# Substitutions in a minibinder for an ABC transporter substrate-binding protein

Target, an ABC transporter substrate-binding protein from a Gammaproteobacteria bacterium: MATALESKALFLNDRESYFTAIEADLESFVDFTAVANVVMARYAADATPAQTQRFATILKTTLTRFYGASLVSYNGEELVFLPNPNPSDDPRADTVVSMELRGDINLQLRYQMFITDEDTWKLKNLSLAGINLGRQYYSQFSALMTEHDNDIDAVLDNWR

Starting minibinder: SIFAILADIILEVFAGLLEQIKNPKYRRRPKNFIKNVFEKYKDKFSEKTVKRYEEALKKLDERE

Computed backbone of the complex, before any changes:
Amino acid sequence: MATALESKALFLNDRESYFTAIEADLESFVDFTAVANVVMARYAADATPAQTQRFATILKTTLTRFYGASLVSYNGEELVFLPNPNPSDDPRADTVVSMELRGDINLQLRYQMFITDEDTWKLKNLSLAGINLGRQYYSQFSALMTEHDNDIDAVLDNWR
Amino acid sequence: SIFAILADIILEVFAGLLEQIKNPKYRRRPKNFIKNVFEKYKDKFSEKTVKRYEEALKKLDERE
Repeated sequence: MATALESKALFLNDRESYFTAIEADLESFVDFTAVANVVMARYAADATPAQTQRFATILKTTLTRFYGASLVSYNGEELVFLPNPNPSDDPRADTVVSMELRGDINLQLRYQMFITDEDTWKLKNLSLAGINLGRQYYSQFSALMTEHDNDIDAVLDNWR
Repeated sequence: SIFAILADIILEVFAGLLEQIKNPKYRRRPKNFIKNVFEKYKDKFSEKTVKRYEEALKKLDERE
């Protein structure tokens, strides 16, 4: 009884520290403003810079929780790089890095990387097992835009 | 450690990125990022993993 309660308390405290550390690492690797623009797609032109930054902050939290939770259930599966057969000759072009997560089943991961104005490479989209996450979140954004009469602030207020 | 797993994922993605950059002039910044992430998490990796990344970074330096 007492040991189980102590483990639960440590797990909860460790989870807060865990998500804080995950968020910091993701921010060094992910450009959440670029992610926000990918997710908003055609609606990005309708957003003010402040609305885009607010959405980027919301997506940072969303993705930190999703990715951090996924890592907790991870059993040490191997990531294997899958070479691109047709790489671009432009060294600054957007680049997809393909990987395979090898475990009980094999899952393909596709990281959409781009170079920022600061000449650093960052992630702006991810596909998991053929599912484009940016497109999935666009579907959610678009549905909320329809529901809230294209009021971006209302969409952001109701993002889950 | 879970943090070592995240660092390993980041390092593998950037290693894959380096494999796809044809022009060595543009490899410097991704390589420096890999070195910085590796040093940040070195104490959390197993000795086997540390040796694997040290060998990989050494080979990257020799290619330049």

All structures and binding effects described here come from computer prediction, not laboratory measurement.

## Round 1: Q20→M

Binder Q20, in helix 1, trades its polar amide for a flexible, hydrophobic side chain. The parent, here the starting design, has no reliable placement on the target, so its residues have no assignable contacts. When Q20→M is applied, predicted binding weakens. The variant is also unplaced, and the parent stays.

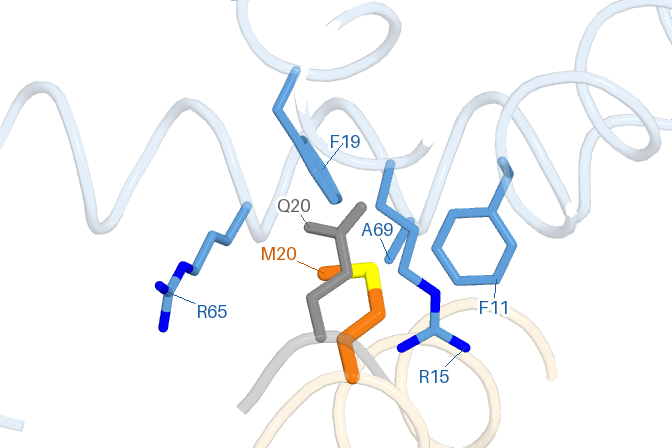
Q20→M near target F11, R15, F19 and R65, with the old side chain overlaid in gray, the new one in orange and target residues in blue. Here and below, any dashes link polar atoms that lie close in one sampled model; only those that persist from model to model count as bonds in the text.

## Round 2: F14→N/Q20→R

Binder helix 1 exchanges an aromatic ring for an amide and gains a positive charge. Think of F14→N/Q20→R as a downgrade to predicted binding. No dependable pose emerges to explain it, and both substitutions are dropped.

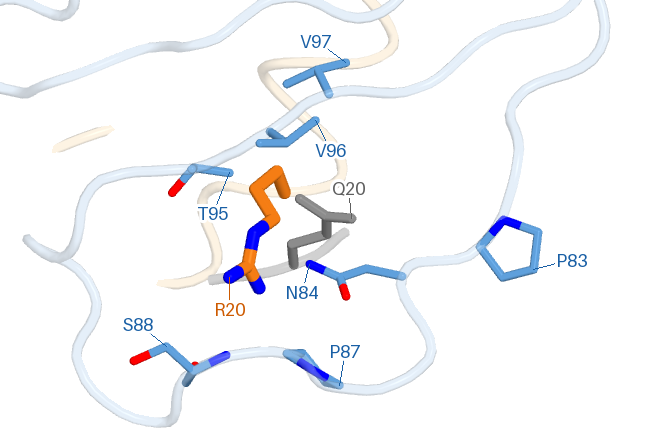
Q20→R near target N84, T95, V96 and V97.

## Round 3: E12→L/L17→I/Y26→F

In binder helix 1, an acid becomes hydrophobic and a leucine gives way to its β-branched isomer, while Y26 in helix 2 loses its hydroxyl. When these are modelled, the complex is destabilized. The added hydrophobicity yields no defined interface, and the parent is kept.

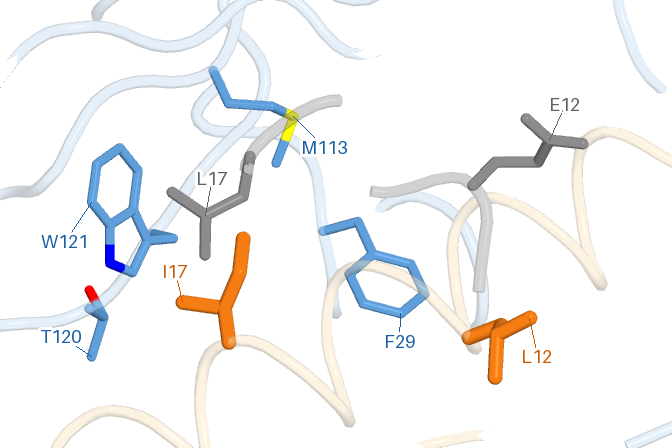
L17→I and E12→L near target F29, M113 and W121, with the old binder overlaid.

## Round 4: F3→Y/Q20→M

Methionine at binder position 20 is now paired with a hydroxyl on the ring at position 3, also in helix 1. Judged against the parent, the variant's predicted hold is looser. Its placement remains uncertain, and the pair is set aside.

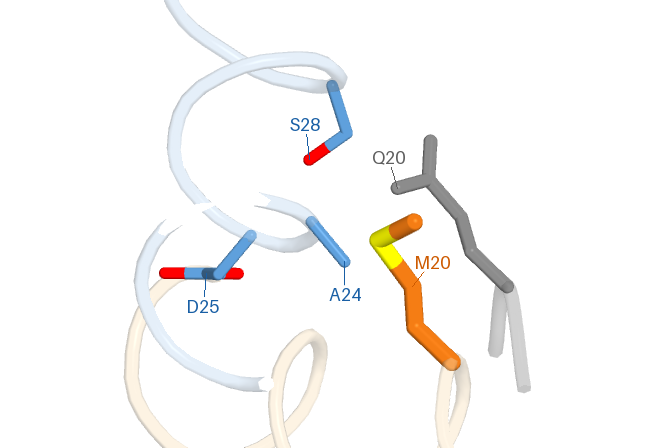
Q20→M near target A24, D25 and S28, with the old binder overlaid.

## Round 5: V13→M/K22→M/R29→N

Binder V13 in helix 1 grows longer, while K22 in the loop and R29 in helix 2 lose their positive charges. When these substitutions are applied, contact with the target should weaken. There is no trustworthy pose to interpret, and none is retained.

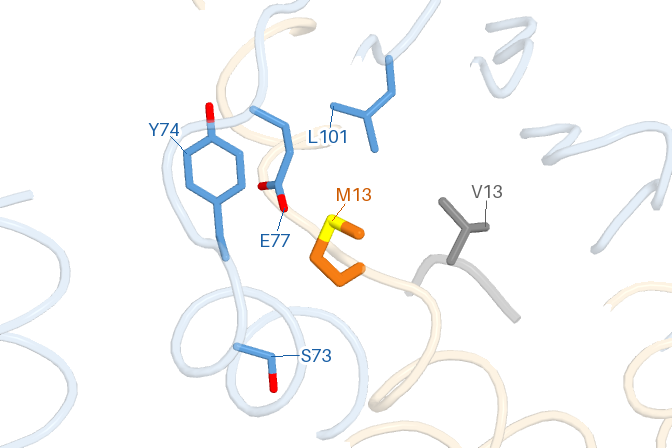
V13→M near target S73, Y74, E77 and L101, with the old binder overlaid.

## Round 6: V13→N/F14→N/F33→Q

Hydrophobic side chains in binder helices 1 and 2 become polar amides. Think of this set as a step down in predicted binding. Such changes could cost packing within the binder or against the target, but without a settled pose the cause stays open. The parent stands.

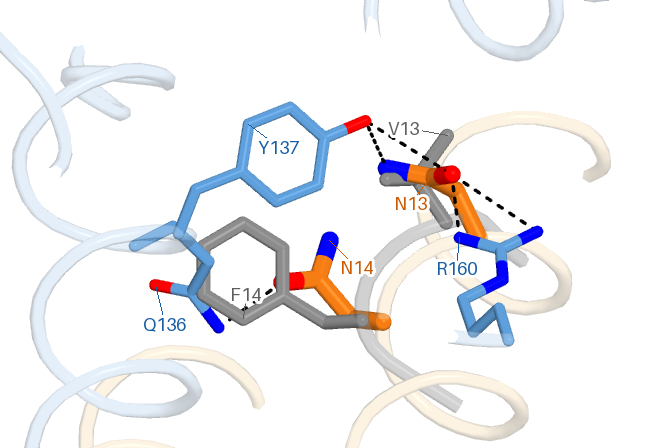
V13→N and F14→N near target Q136, Y137 and R160, with the old binder overlaid.

## Round 7: K22→Q/R29→A/F33→L

The binder's loop lysine becomes neutral, and helix 2 receives smaller side chains at positions 29 and 33. The modelled complex is less stable. The binder still finds no definite site, so these substitutions are discarded.

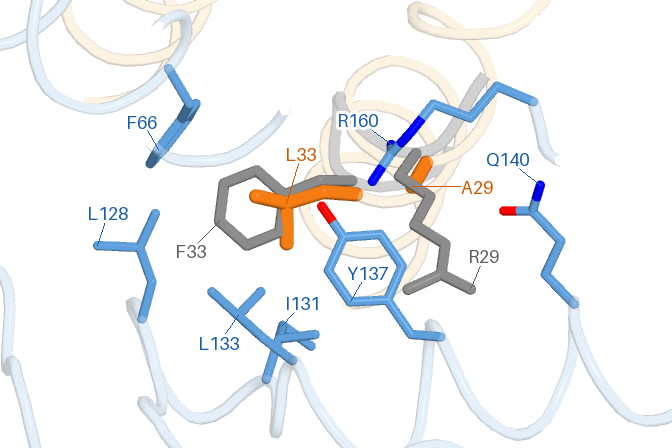
R29→A and F33→L near target F66, L133, Y137 and Q140, with the old binder overlaid.

## Round 8: L17→K/K22→Q

A positive charge replaces a hydrophobic residue in binder helix 1, and another leaves the loop. Compared with the parent, the variant has a looser predicted grip. No reliable contacts account for this, and the parent is unchanged.

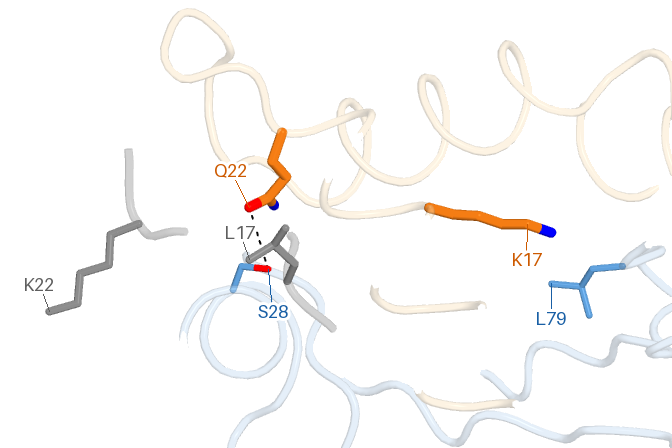
L17→K and K22→Q near target S28 and L79, with the old binder overlaid.

## Round 9: K22→R

Binder position 22 keeps its charge but carries it on a broader guanidinium group. With K22→R applied, binding is expected to weaken. The pose is still unresolved, and the starting design remains the parent.

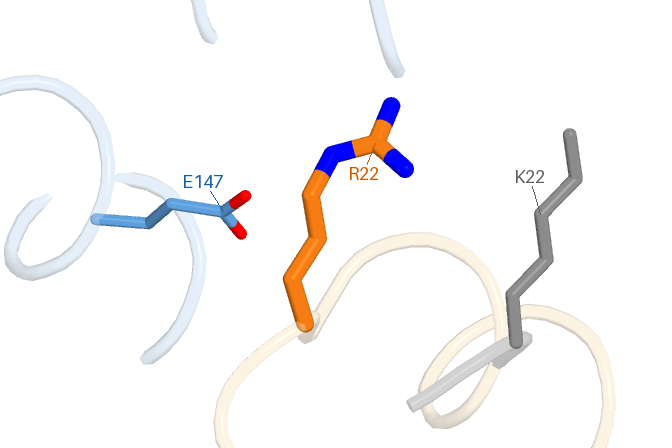
K22→R near target E147, with the old binder overlaid.

## Round 10: R29→Y/P30→A/V37→T

Binder helix 2, so far without assignable contacts, exchanges an arginine for an aromatic residue, a proline for alanine and a valine for its polar look-alike. Think of R29→Y/P30→A/V37→T as a large upgrade to predicted binding. The variant becomes the parent.

The binder now has a well-defined pose. Its Y29 rests against target I115 and D119, its A30 only grazes target W121, and its T37 makes no lasting contact. A tyrosine ring plausibly suits a patch with both hydrophobic and polar character, and removing proline may help the helix form. This round alone cannot divide the credit.

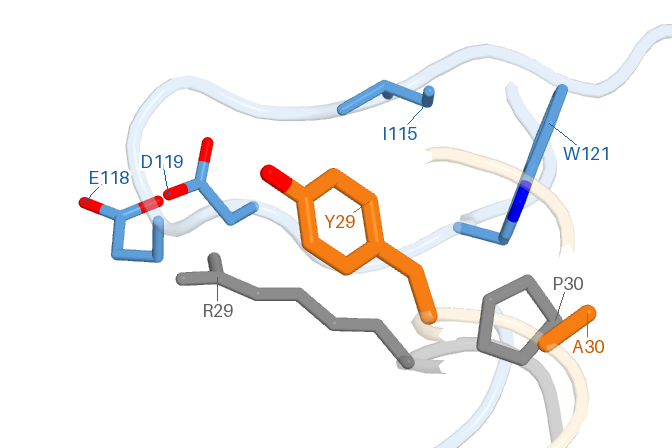
R29→Y and P30→A near target I115, E118, D119 and W121.

## Round 11: Q20→N/Y29→E

Binder Q20, which lies against target F81 and hydrogen-bonds to the backbone of target V96, is shortened. Binder Y29, on target I115 and D119, becomes acidic. When the pair is modelled, the complex is strongly destabilized, and the parent is kept.

Binder N20 preserves the hydrogen bond but packs against target T95 instead of F81. Binder E29 merely brushes target D119 and W121. Other contacts shift, and a new salt bridge from binder K22 to target D89 does not compensate. Losing the ring and placing an acid near target D119 is a likely cost, though the shorter amide may contribute.

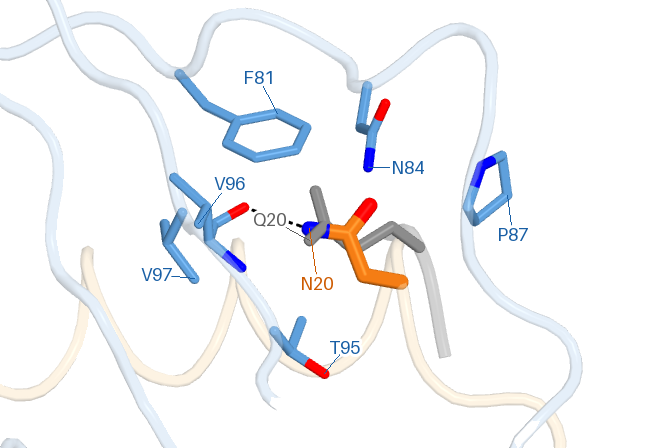
Q20→N near target F81, T95, V96 and V97.

## Round 12: F3→Y/N36→S

Binder F3, which touches target A21, gains a hydroxyl. Binder N36, in helix 2 with no stable target contact, becomes smaller. Judged against the parent, the variant's predicted hold is firmer, and both substitutions carry forward.

Binder Y3 reaches target Y18 as well as A21, while binder S36 stays off the interface. Binder L6 shifts from target Y67 to L26, and binder Y41 meets target D25, although binder I2 and I5 lose contacts with target S7 and T3. The extended ring may seat helix 1 better, but its effect is not separated from that of the serine.

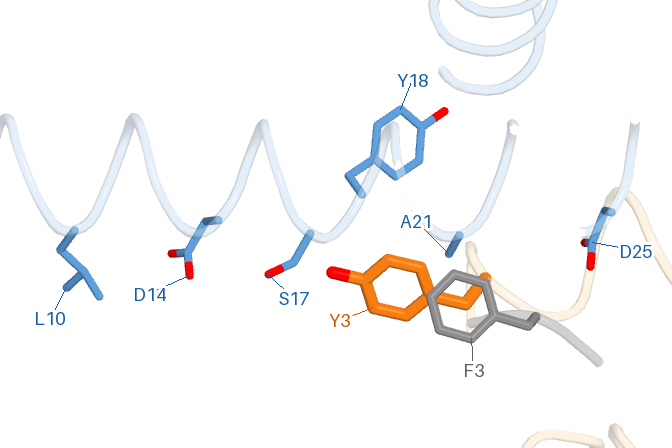
F3→Y near target L10, Y18, A21 and D25.

## Round 13: I5→L/I21→S

Binder I5, in helix 1 against target Y74, changes its branching. Binder I21, in the loop against target W121, becomes small and polar. When I5→L/I21→S is applied, contact with the target should weaken. Neither is adopted.

Binder L5 touches target L71 as well as Y74, and helix 1 picks up target M99 and Y111 while losing Y18 and a contact with D25. Binder S21 has no persistent partner. Uncovering the target's tryptophan may outweigh the gains, though the substitutions are not tested apart.

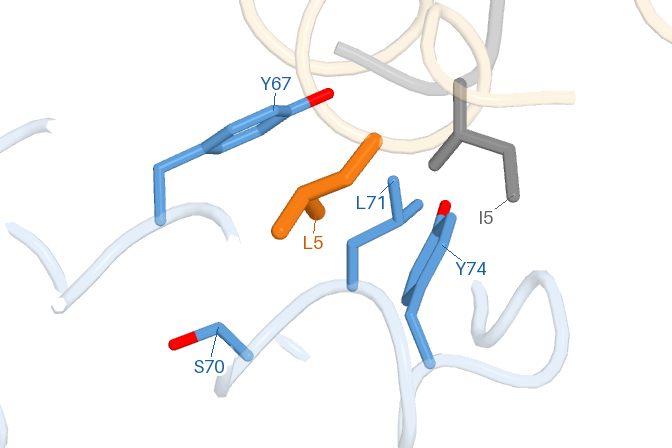
I5→L near target Y67, S70, L71 and Y74.

## Round 14: Y29→R

Binder Y29, packed against target I115 and D119, returns to the original arginine. Think of Y29→R as a severe downgrade to predicted binding. The parent keeps its tyrosine.

The defined pose disappears even though binder A30 and T37 remain, so this design depends on Y29. Arginine might seem a natural partner for target D119, yet neither charge tried here stands in for the ring. Broad, largely nonpolar packing against target I115 probably matters more than charge pairing.

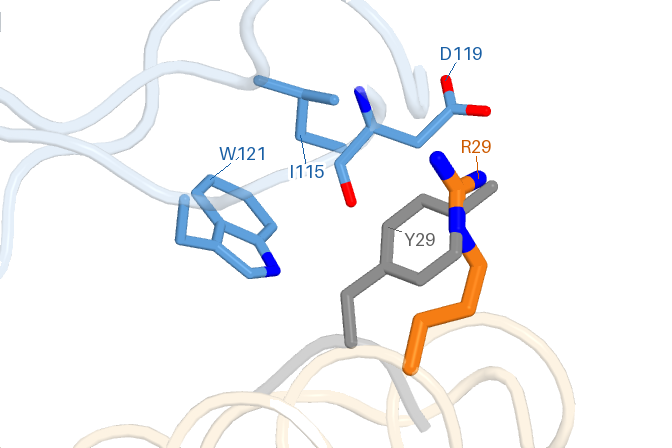
Y29→R near target I115, D119 and W121, overlaid on the parent's pose.

## Round 15: Q20→M

Binder Q20, with its packing on target F81 and hydrogen bond to the target V96 backbone, again becomes methionine. When Q20→M is modelled in this parent, the complex is stabilized, and the variant takes over as parent.

Binder M20 gives up the hydrogen bond but spreads across target F81, T95, V96 and V97. Binder I2, L6 and I21 gain contacts with target S7, Y67 and T95, respectively, while others lapse, including binder Y3 with target Y18. A flexible nonpolar chain appears to suit these strands better than an amide. The same substitution lost ground in rounds 1 and 4, which suggests that it helps only once the binder is anchored.

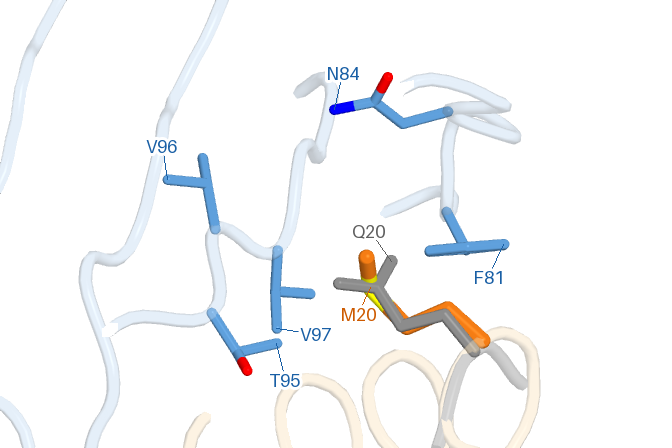
Q20→M near target F81, T95, V96 and V97.

## Round 16: F45→L

Binder F45, a loop residue with no consistent target contact, becomes smaller and aliphatic. Against the parent, the variant's predicted hold is looser, so phenylalanine stays.

Binder L45 also stays clear of the target. Binder V13 and I21 lose target V97 and T95, while binder E12 and F33 gain target L79 and F29. The effect seems indirect, perhaps through the binder's own packing.

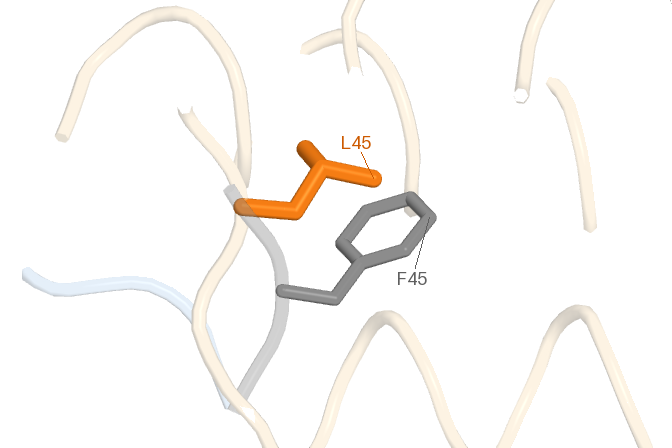
F45→L, with no target residue close enough to be drawn.

## Round 17: E19→K/K44→R

Binder E19, in helix 1 against target F81, reverses its charge. Binder K44, in helix 2 without a regular target partner, becomes arginine. When E19→K/K44→R is applied, predicted binding weakens sharply, and the parent is retained.

Binder K19 still touches target F81 and binder R44 remains off the interface, so the contacts do not explain the loss.

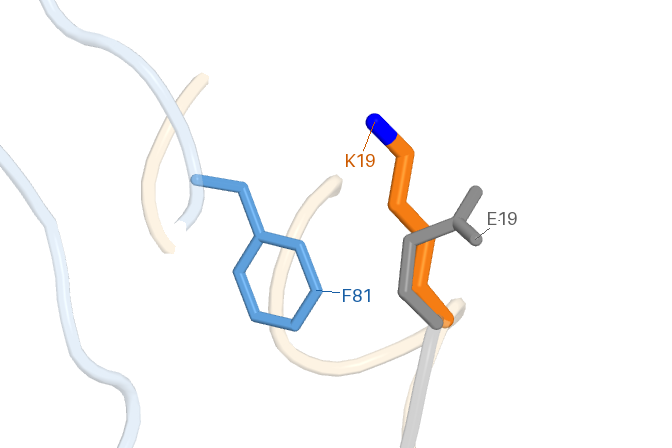
E19→K near target F81.

## The final design and what the target favors

The best design is the round 15 variant, carrying F3→Y/Q20→M/R29→Y/P30→A/N36→S/V37→T. It has a confidently modelled interface and far better predicted binding than the start.

Final sequence: SIYAILADIILEVFAGLLEMIKNPKYRRYAKNFIKSTFEKYKDKFSEKTVKRYEEALKKLDERE

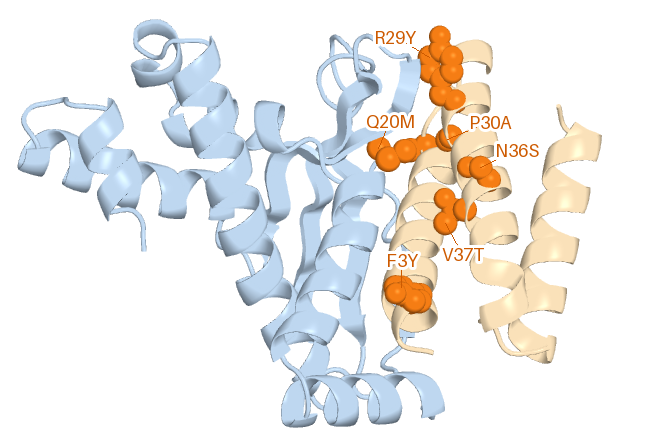
The final complex, with the target in pale blue, the binder in pale orange and side chains that differ from the start as orange spheres.

The predictions favor a largely hydrophobic face along binder helix 1. At its start, binder I2, Y3, I5 and L6 cover the target's helical surface, including L10, A21, I22 and Y67, and the neighboring Y74. Further along, binder I10, V13 and F14 gather around target F29, while binder F14 and L17 meet target W121. Polar contacts supplement this packing: binder S1 hydrogen-bonds through backbone to target T3 and E6, binder Y26 through backbone to target W121, and binder Y41 to target D25.

The clearest preferences are for tyrosine at binder position 29, against target I115 and D119, and, with that anchor present, methionine at binder position 20, across target F81 and T95 to V97. Less directly, the predictions favor a sizeable hydrophobic side chain at binder position 21, against target T95 and W121.

The predictions disfavor a charged residue at binder position 29, leucine in place of binder F45, and the combinations I5→L/I21→S and E19→K/K44→R.